The starting design is a 63-residue minibinder with three helices, set against a sulfotransferase family protein from an unclassified Nocardioides.

Target sequence: MGRRSVYLHLGLAGSGGGFLETALPEHASALAAQGVAHPVVAADEMFRAAVEIRRDHRTWGYARRDVEGTWAAICRRVHQARSTVVLSQELLTACTADQADLLLDTLAGTEVHAVVTARRPDVERHEFTELTDRWRRALGRRNHLHTLVVPPYAEPLGWIWTELGALVGFDAAGLPLGADTAVAAFELSGRREQQRAEAAHQEVSAAARRPRRLFAR

Starting design: SPFERTRRQLVAFLDEVAEESGDRAALDIAKGMYELLKDNPRKRHLVDALAEFIRELEEALAR

Co-folded model of the target and the binder:
């Protein structure tokens, strides 16, 4: 028996895969019945883990303690799982090489399958090549990078769900996405934009209350 | 206003789908969301924004 597989969807943001953050926990029990674990158990847990990895808590209005330890908690559940694991968080695409290395070090002992969802124009840009090269180097020879390119005119949520199911090994047709998935994805996107905007406003307000600097040199 | 904020967020969400996957895909998603929410008074601004988006897109597709 080889290493247990961990499928980790990294992004890209805007490629249609953002719904996975809501769809995976929604279907966690049905996925488990098919031998696929999604060991994310708290609100925004995978998002907070990604913010921790990215060292980006101020951008989102978190105190450091709100995110600290979150990735480690998820990894403990990953290592306790007896089945294939699937995780998703689109903030991870932008990990630096060092951040990707640290993320993968905590998954040591598993076979990691990084998954990138993309649109046709994305894959033709040099930024995409730089991204895939950075992640391929971090993954090394024992781990894998998969790219799912959404076809023109495909309904992106259903297409991605079907292709991810084929890749990971779950029956997407038996776990249909409803309109509630699109509503949840829309509402999550709105909450995240508001969270970022509020954090930025708080930083401006805090800077305005600081004492005047008398000696700037 | 709350309606205008909701409408802008919805348009941004669905226009990304339309640009990359076509107007029909965006319309299908919007219609599904509308049917789910149409009788939910707590989601009135979103329902109104969906109805407007659907109407405008159907008119554009009919031309």
């Amino acid at each position: 028996m080889g290493r247990r597989s961990v499928y980790l969807h990294l992004g890209l943001a805007g490629s249609g895969g953002g719904f996975l953050e809501t769809a995976l926990p929604e279907h966690a029990s049905a996925l488990a019945a098919q031998g696929v674990a999604h060991p994310v158990v708290a609100a925004d847990e995978m998002f907070r883990a990604a913010v921790e990895i990215r060292r980006d808590h101020r951008t989102w209005g978190y105190a450091r303690r709100d995110v600290e330890g979150t990735w480690a908690a998820i990894c403990r559940r990953v290592h306790q799982a007896r089945s294939t694991v699937v995780l998703s968080q689109e903030l991870l695409t932008a990990c630096t090489a060092d951040q990707a290395d640290l993320l993968l070090d905590t998954l040591a002992g598993t076979e990691v399958h990084a998954v990138v969802t993309a649109r046709r124009p994305d894959v033709e840009r040099h930024e995409f090549t730089e991204l895939t090269d950075r992640w391929r180097r971090a993954l090394g020879r024992r781990n894998h990078l998969h790219t799912l390119v959404v076809p023109p005119y495909a309904e992106p949520l259903g297409w991605i769900w079907t292709e991810l199911g084929a890749l990971v090994g779950f029956d997407a047709a038996g776990l249909p996405l409803g309109a509630d998935t699109a509503v949840a994805a829309f509402e999550l996107s709105g909450r995240r934009e508001q969270q970022r905007a509020e954090a930025a406003h708080q930083e401006v307000s805090a800077a305005a209350r600081r004492p005047r600097r008398l000696f700037a040199r | 206003s709350p309606f205008e904020r909701t409408r802008r967020q919805l348009v941004a969400f669905l226009d990304e789908v339309a640009e990359e996957s076509g107007d029909r895909a965006a319309l299908d998603i919007a219609k599904g969301m509308y049917e789910l929410l149409k009788d939910n008074p707590r989601k009135r601004h979103l329902v109104d924004a969906l109805a407007e988006f659907i109407r405008e897109l159907e008119e554009a597709l009919a031309r």

The binder's Gln9, Leu10, Phe13, Met33 and Leu46 gather around the target's Phe186. Further along, its first helix reaches the target's Pro156 and Arg119, while its loop residue Lys43 forms a salt bridge with the target's Glu187. All structures and outcomes here are computed predictions, and real binding may differ.

What does F13W do in the first helix? It is predicted to be very harmful. Phe13 rests on the target's Ala185 and Phe186, whereas the tryptophan variant has no reliable placement. The larger ring may fit poorly in these surroundings.

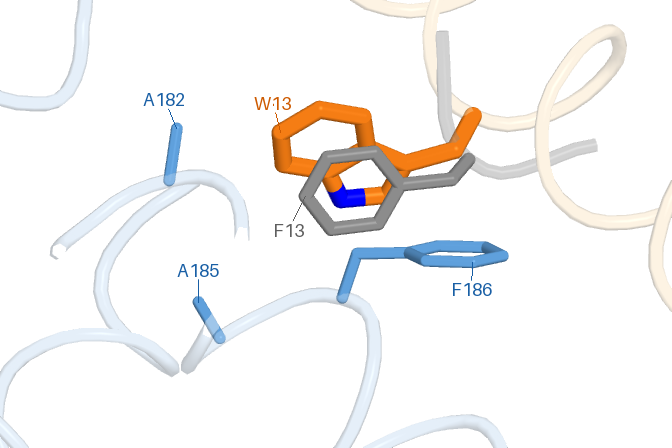
F13W beside the target's Ala182, Ala185 and Phe186, with the old side chain gray, the new one orange and target residues blue. Only one of the repeated predictions is pictured each time, with dashes for its possible hydrogen bonds; the description keeps to bonds found in a majority of the models.

How does I29M fare in the second helix? It is expected to reduce affinity sharply. Ile29 only grazes the target's Glu155, Leu157 and Ala182, so its contacts hardly explain why the predicted complex becomes uncertain.

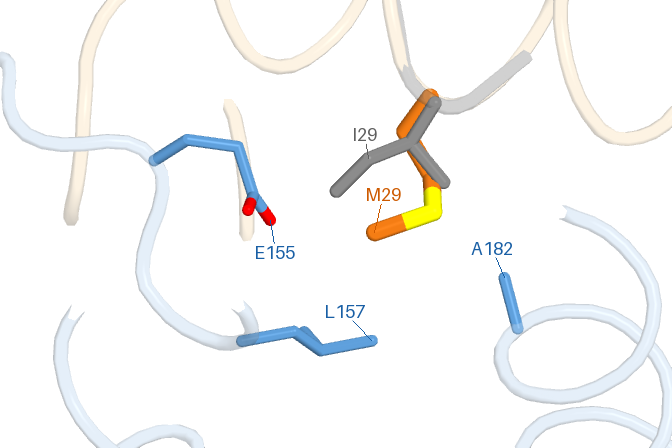
I29M laid onto the earlier pose, near the target's Glu155, Leu157 and Ala182.

What follows from E20D, in the first helix? This edit is predicted to be very harmful. Glu20 lies against the target's Arg119. Aspartate keeps the charge but is one carbon shorter, and the variant finds no convincing position, suggesting that reach matters.

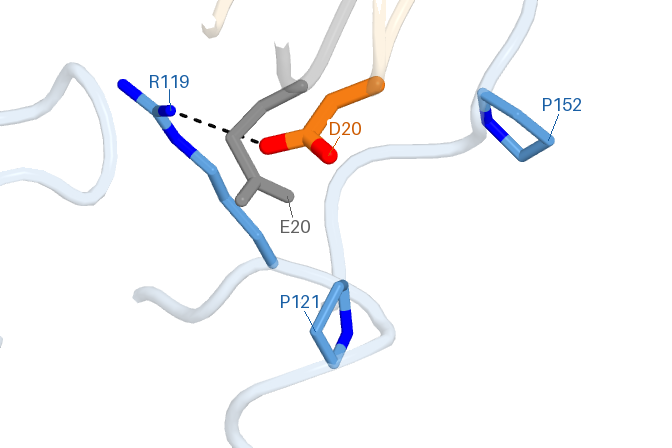
E20D with the target's Arg119, Pro121 and Pro152.

And S21F, one residue along? It is expected to enhance affinity and becomes the running best. Ser21 touches the target's Pro156 and hydrogen-bonds to its Ala154 backbone. Phenylalanine gives up that bond but covers the target's Gly16, Pro156 and Leu157, and the binder's Glu20 gains contact with the target's Gly14. Burying more nonpolar surface probably outweighs the lost bond.

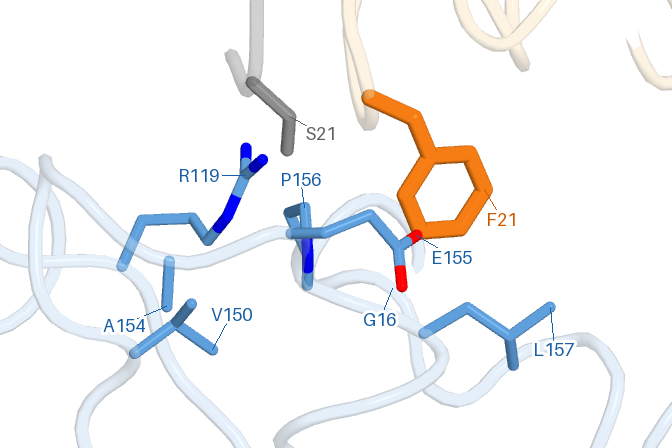
S21F with target residues including Gly16, Ala154, Pro156 and Leu157.

How does F13W behave with Phe21 in place? It is predicted to be very harmful here too. Phe13 now touches the target's Phe19 as well as Ala185 and Phe186, but with tryptophan the binder cannot be placed with confidence.

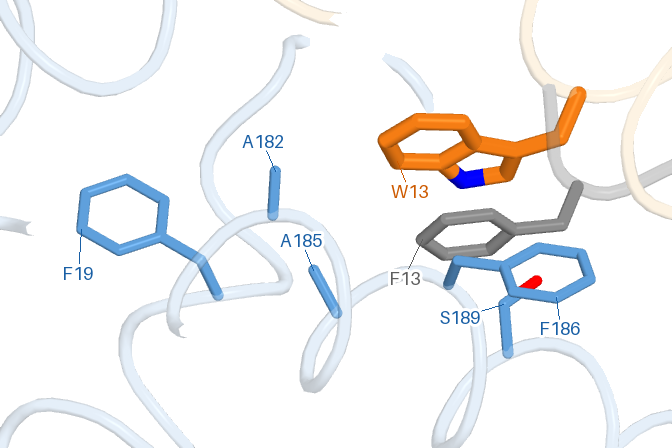
F13W among the target's Phe19, Ala182, Ala185, Phe186 and Ser189.

What about F13V/F21L/L37M, across the first two helices? A large drop in affinity is expected, and the binding arrangement is unclear. The trial removes two rings that cover the target's Phe186 and Pro156 patches, and it alters Leu37, which rests on the target's Val183. Lost aromatic surface is a plausible cause, but no one edit can be blamed.

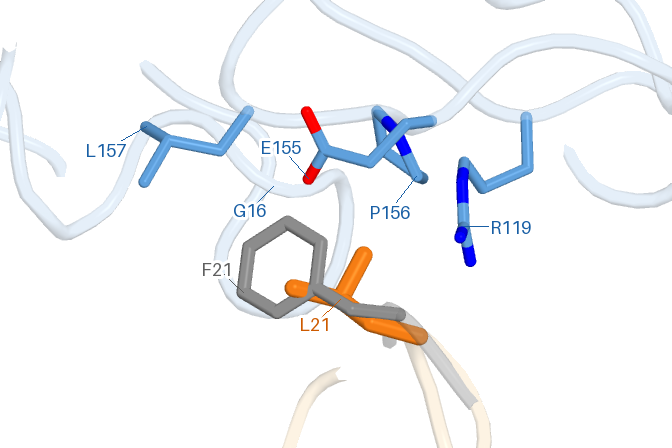
F21L laid onto the earlier pose, near the target's Gly16, Pro156 and Leu157.

What happens with F13W/E16G/A25F? The combination is predicted to be helpful, and all three edits join the running best. Trp13 keeps the old ring's contacts, adds the target's Ala182 and hydrogen-bonds to the backbone of its Gly17. In the second helix, Phe25 reaches the target's Phe19, Glu155 and Leu157, where alanine had no steady contact. Position 16 has none before or after.

Elsewhere, the binder's Ile29 settles on the target's Ala182, while its Gln9 and Glu20 lose their packing against the target's Phe186 and Gly14, respectively. Since F13W alone fares badly, tryptophan seems to depend on one or both companion edits, whose shares cannot be separated.

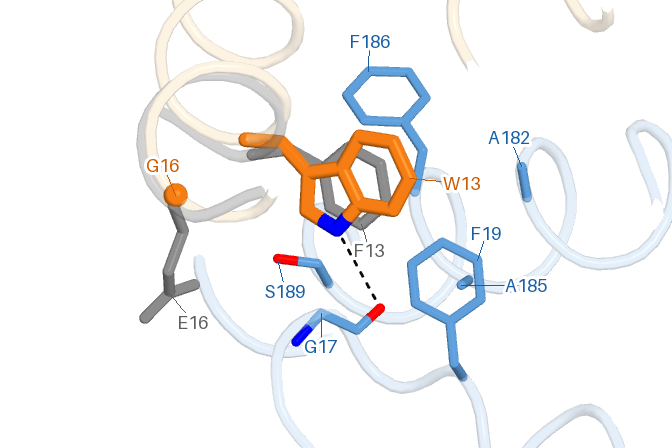
F13W and E16G, with target residues including Gly17, Phe19, Ala182 and Phe186.

How does the design respond to V17T/E20Q/K43E? The set is predicted to be very harmful and yields no dependable complex. In the running best, Val17 brushes the target's Phe19, while Glu20 hydrogen-bonds to the target's Gly14 backbone and, through its own backbone, to Arg119. K43E puts a negative charge where lysine pairs with the target's Glu187. Repulsion could contribute, though the edits are not tested separately.

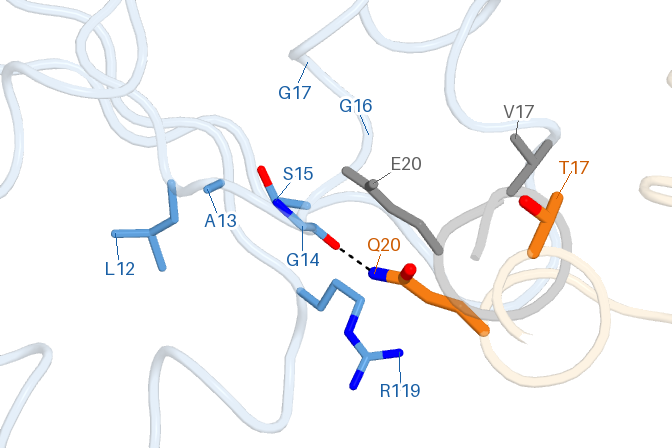
E20Q and V17T by the target's Leu12 to Gly17 loop and Arg119.

What is the effect of L10R in the first helix? Affinity is expected to fall steeply. Leu10 sits against the target's Phe186, and the arginine variant has no clear binding position. A long, charged side chain probably cannot reproduce leucine's compact fit.

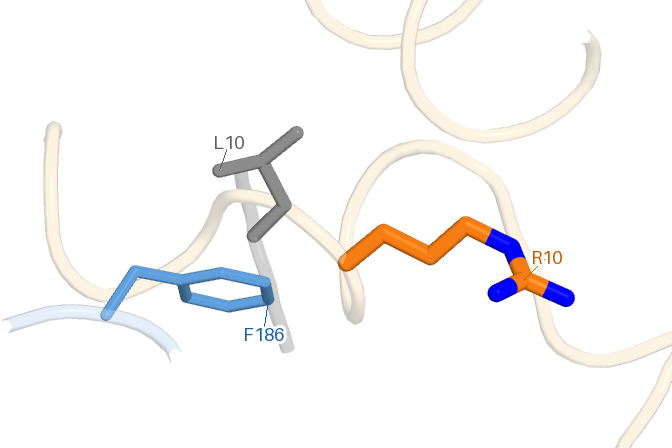
L10R laid onto the earlier pose, beside the target's Phe186.

Where does F25W lead? It is predicted to be very harmful. Phe25 fits against the target's Phe19, Glu155 and Leu157, but tryptophan leaves the complex in doubt. This spot may lack room for a double ring.

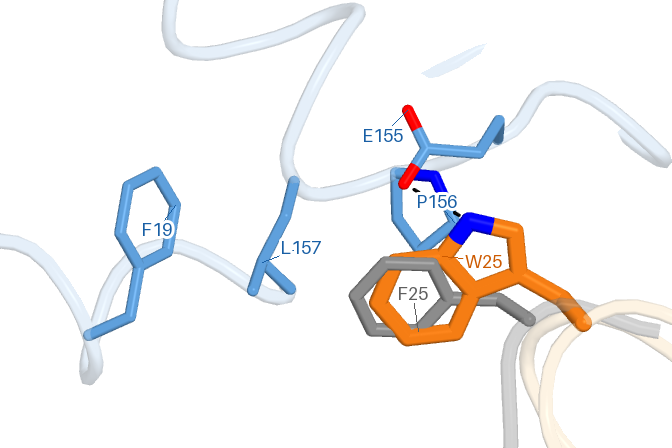
F25W with the target's Phe19, Glu155, Pro156 and Leu157.

And L46F, in the third helix? This edit is expected to reduce affinity greatly, with no trustworthy placement. Leu46 helps enclose the target's Phe186, and a rigid ring might crowd that cluster.

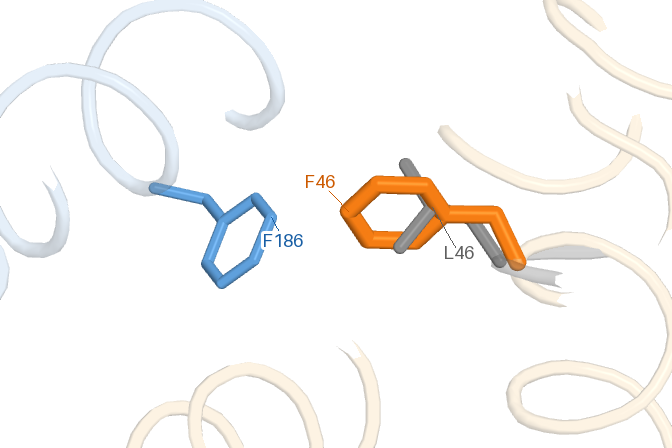
L46F laid onto the earlier pose, beside the target's Phe186.

What does V17F bring to the first helix? It is predicted to be very harmful. Val17 makes only glancing contact with the target's Phe19, yet enlarging it leaves the binder's position unresolved. A light contact need not mean there is space to fill.

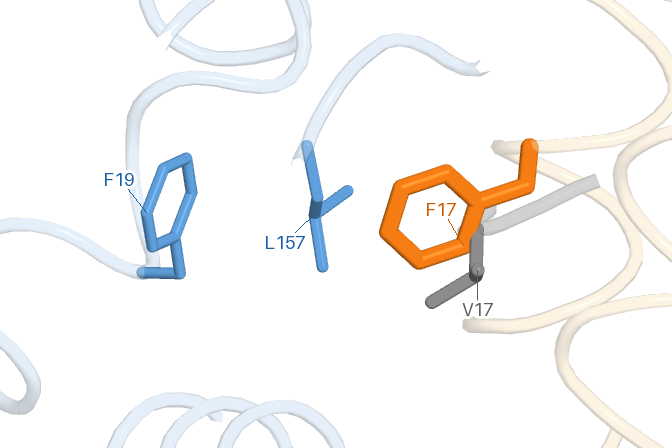
V17F near the target's Phe19 and Leu157.

How does L10M compare with the running best? Much lower affinity is expected, again without a credible arrangement. Methionine is nonpolar, so charge cannot explain both results at this position. Leucine's branched shape may be what suits the target's Phe186.

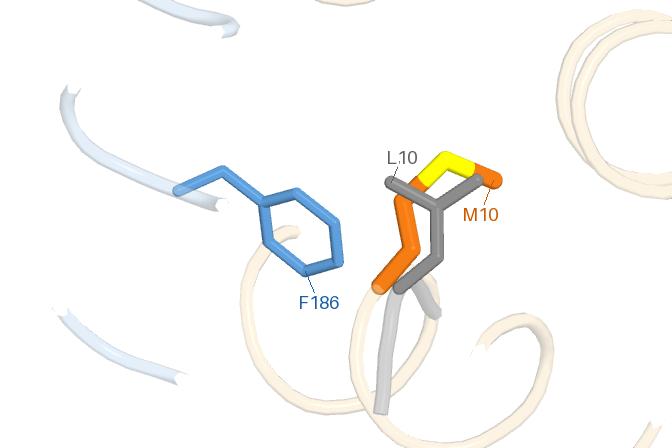
L10M beside the target's Phe186.

What comes of Q9F/E20L/L37Q? Together they are predicted to be very harmful, leaving the complex poorly defined. Gln9 only skims the target's Phe186 and Glu193. Leucine cannot make Glu20's side-chain hydrogen bond to the target's Gly14, and glutamine puts a polar group where Leu37 meets the target's Val183. Any of the three could be responsible.

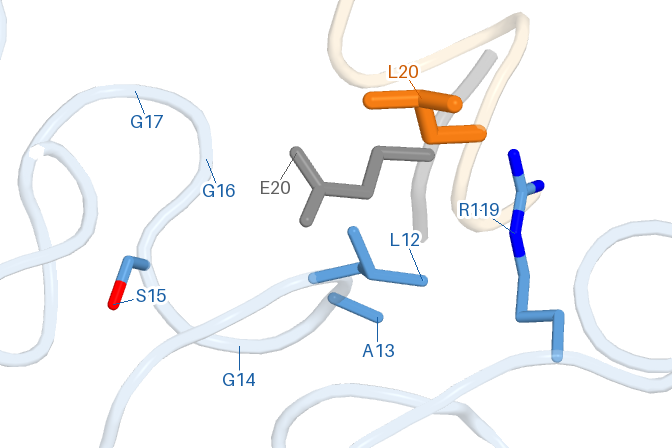
E20L laid onto the earlier pose, by the target's Leu12 to Gly17 loop and Arg119.

What does W13I change? It is expected to reduce affinity severely, and no firm placement emerges. Isoleucine lacks both the ring NH that can bond to the target's Gly17 and the broad face spanning its Phe19, Ala182, Ala185 and Phe186. Position 13 appears to need an aromatic ring.

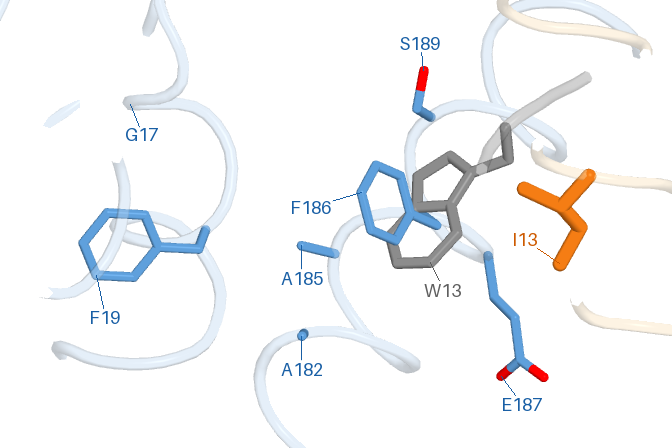
W13I with target residues including Gly17, Phe19, Ala182, Ala185 and Phe186.

How does L36K fare in the second helix? It is predicted to be helpful and is carried forward. Leu36 lies on the target's Ala179 and Asp180. Lysine lies along Asp180 and Val183 and forms a salt bridge with Asp180, probably a better match for that acidic spot. The binder's Gln9 also regains the target's Phe186, and its Val17 sits more firmly on the target's Phe19.

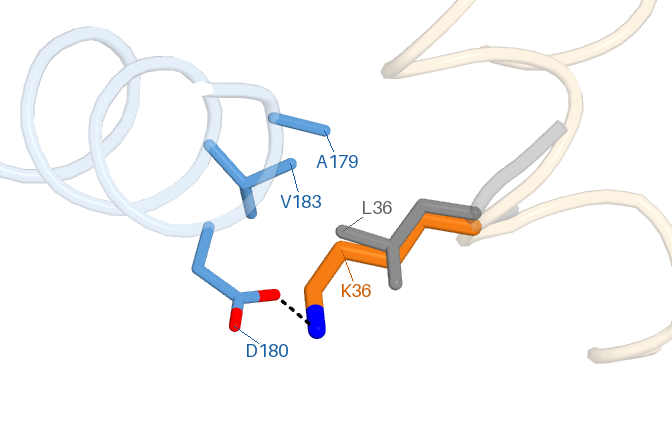
L36K with the target's Ala179, Asp180 and Val183.

The best design overall carries F13W/E16G/S21F/A25F/L36K. It is expected to bind far better than the starting design, and its interface is predicted with confidence.

Final design: SPFERTRRQLVAWLDGVAEEFGDRFALDIAKGMYEKLKDNPRKRHLVDALAEFIRELEEALAR

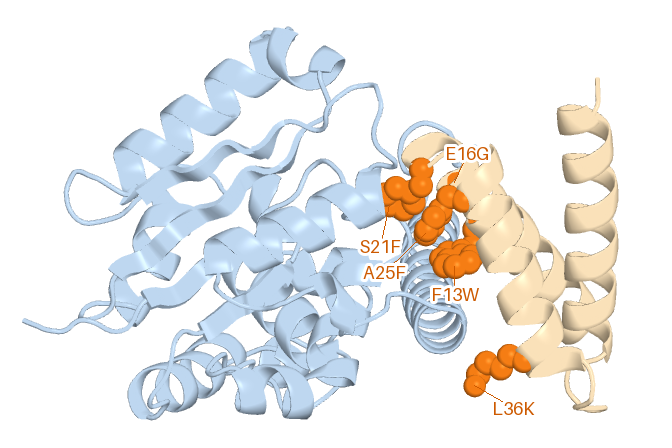
The final complex, with the target pale blue, the binder pale orange and side chains that differ from the start as orange spheres.

For this target, the predictions favor a broad nonpolar interface with polar contacts around it. The binder's Trp13, in the company of Gly16 and Phe25, spans the target's Phe19 and Phe186, and phenylalanines at binder positions 21 and 25 cover the target's Phe19 and Leu157. Leucines at 10 and 46 suit the target's Phe186, while Val17, Ile29, Met33 and Leu37 complete the nonpolar face. The binder's Glu20 bonds to the backbone of the target's Gly14 and Gly16, its lysines at 36 and 43 pair with the target's Asp180 and Glu187, and its Arg5 bonds to the target's Gln194.

The predictions argue against larger rings at binder positions 17, 25 and 46, methionine at 10 or 29, arginine at 10, shortening Glu20 and losing the ring at 13. They support tryptophan at 13 only together with its accompanying edits.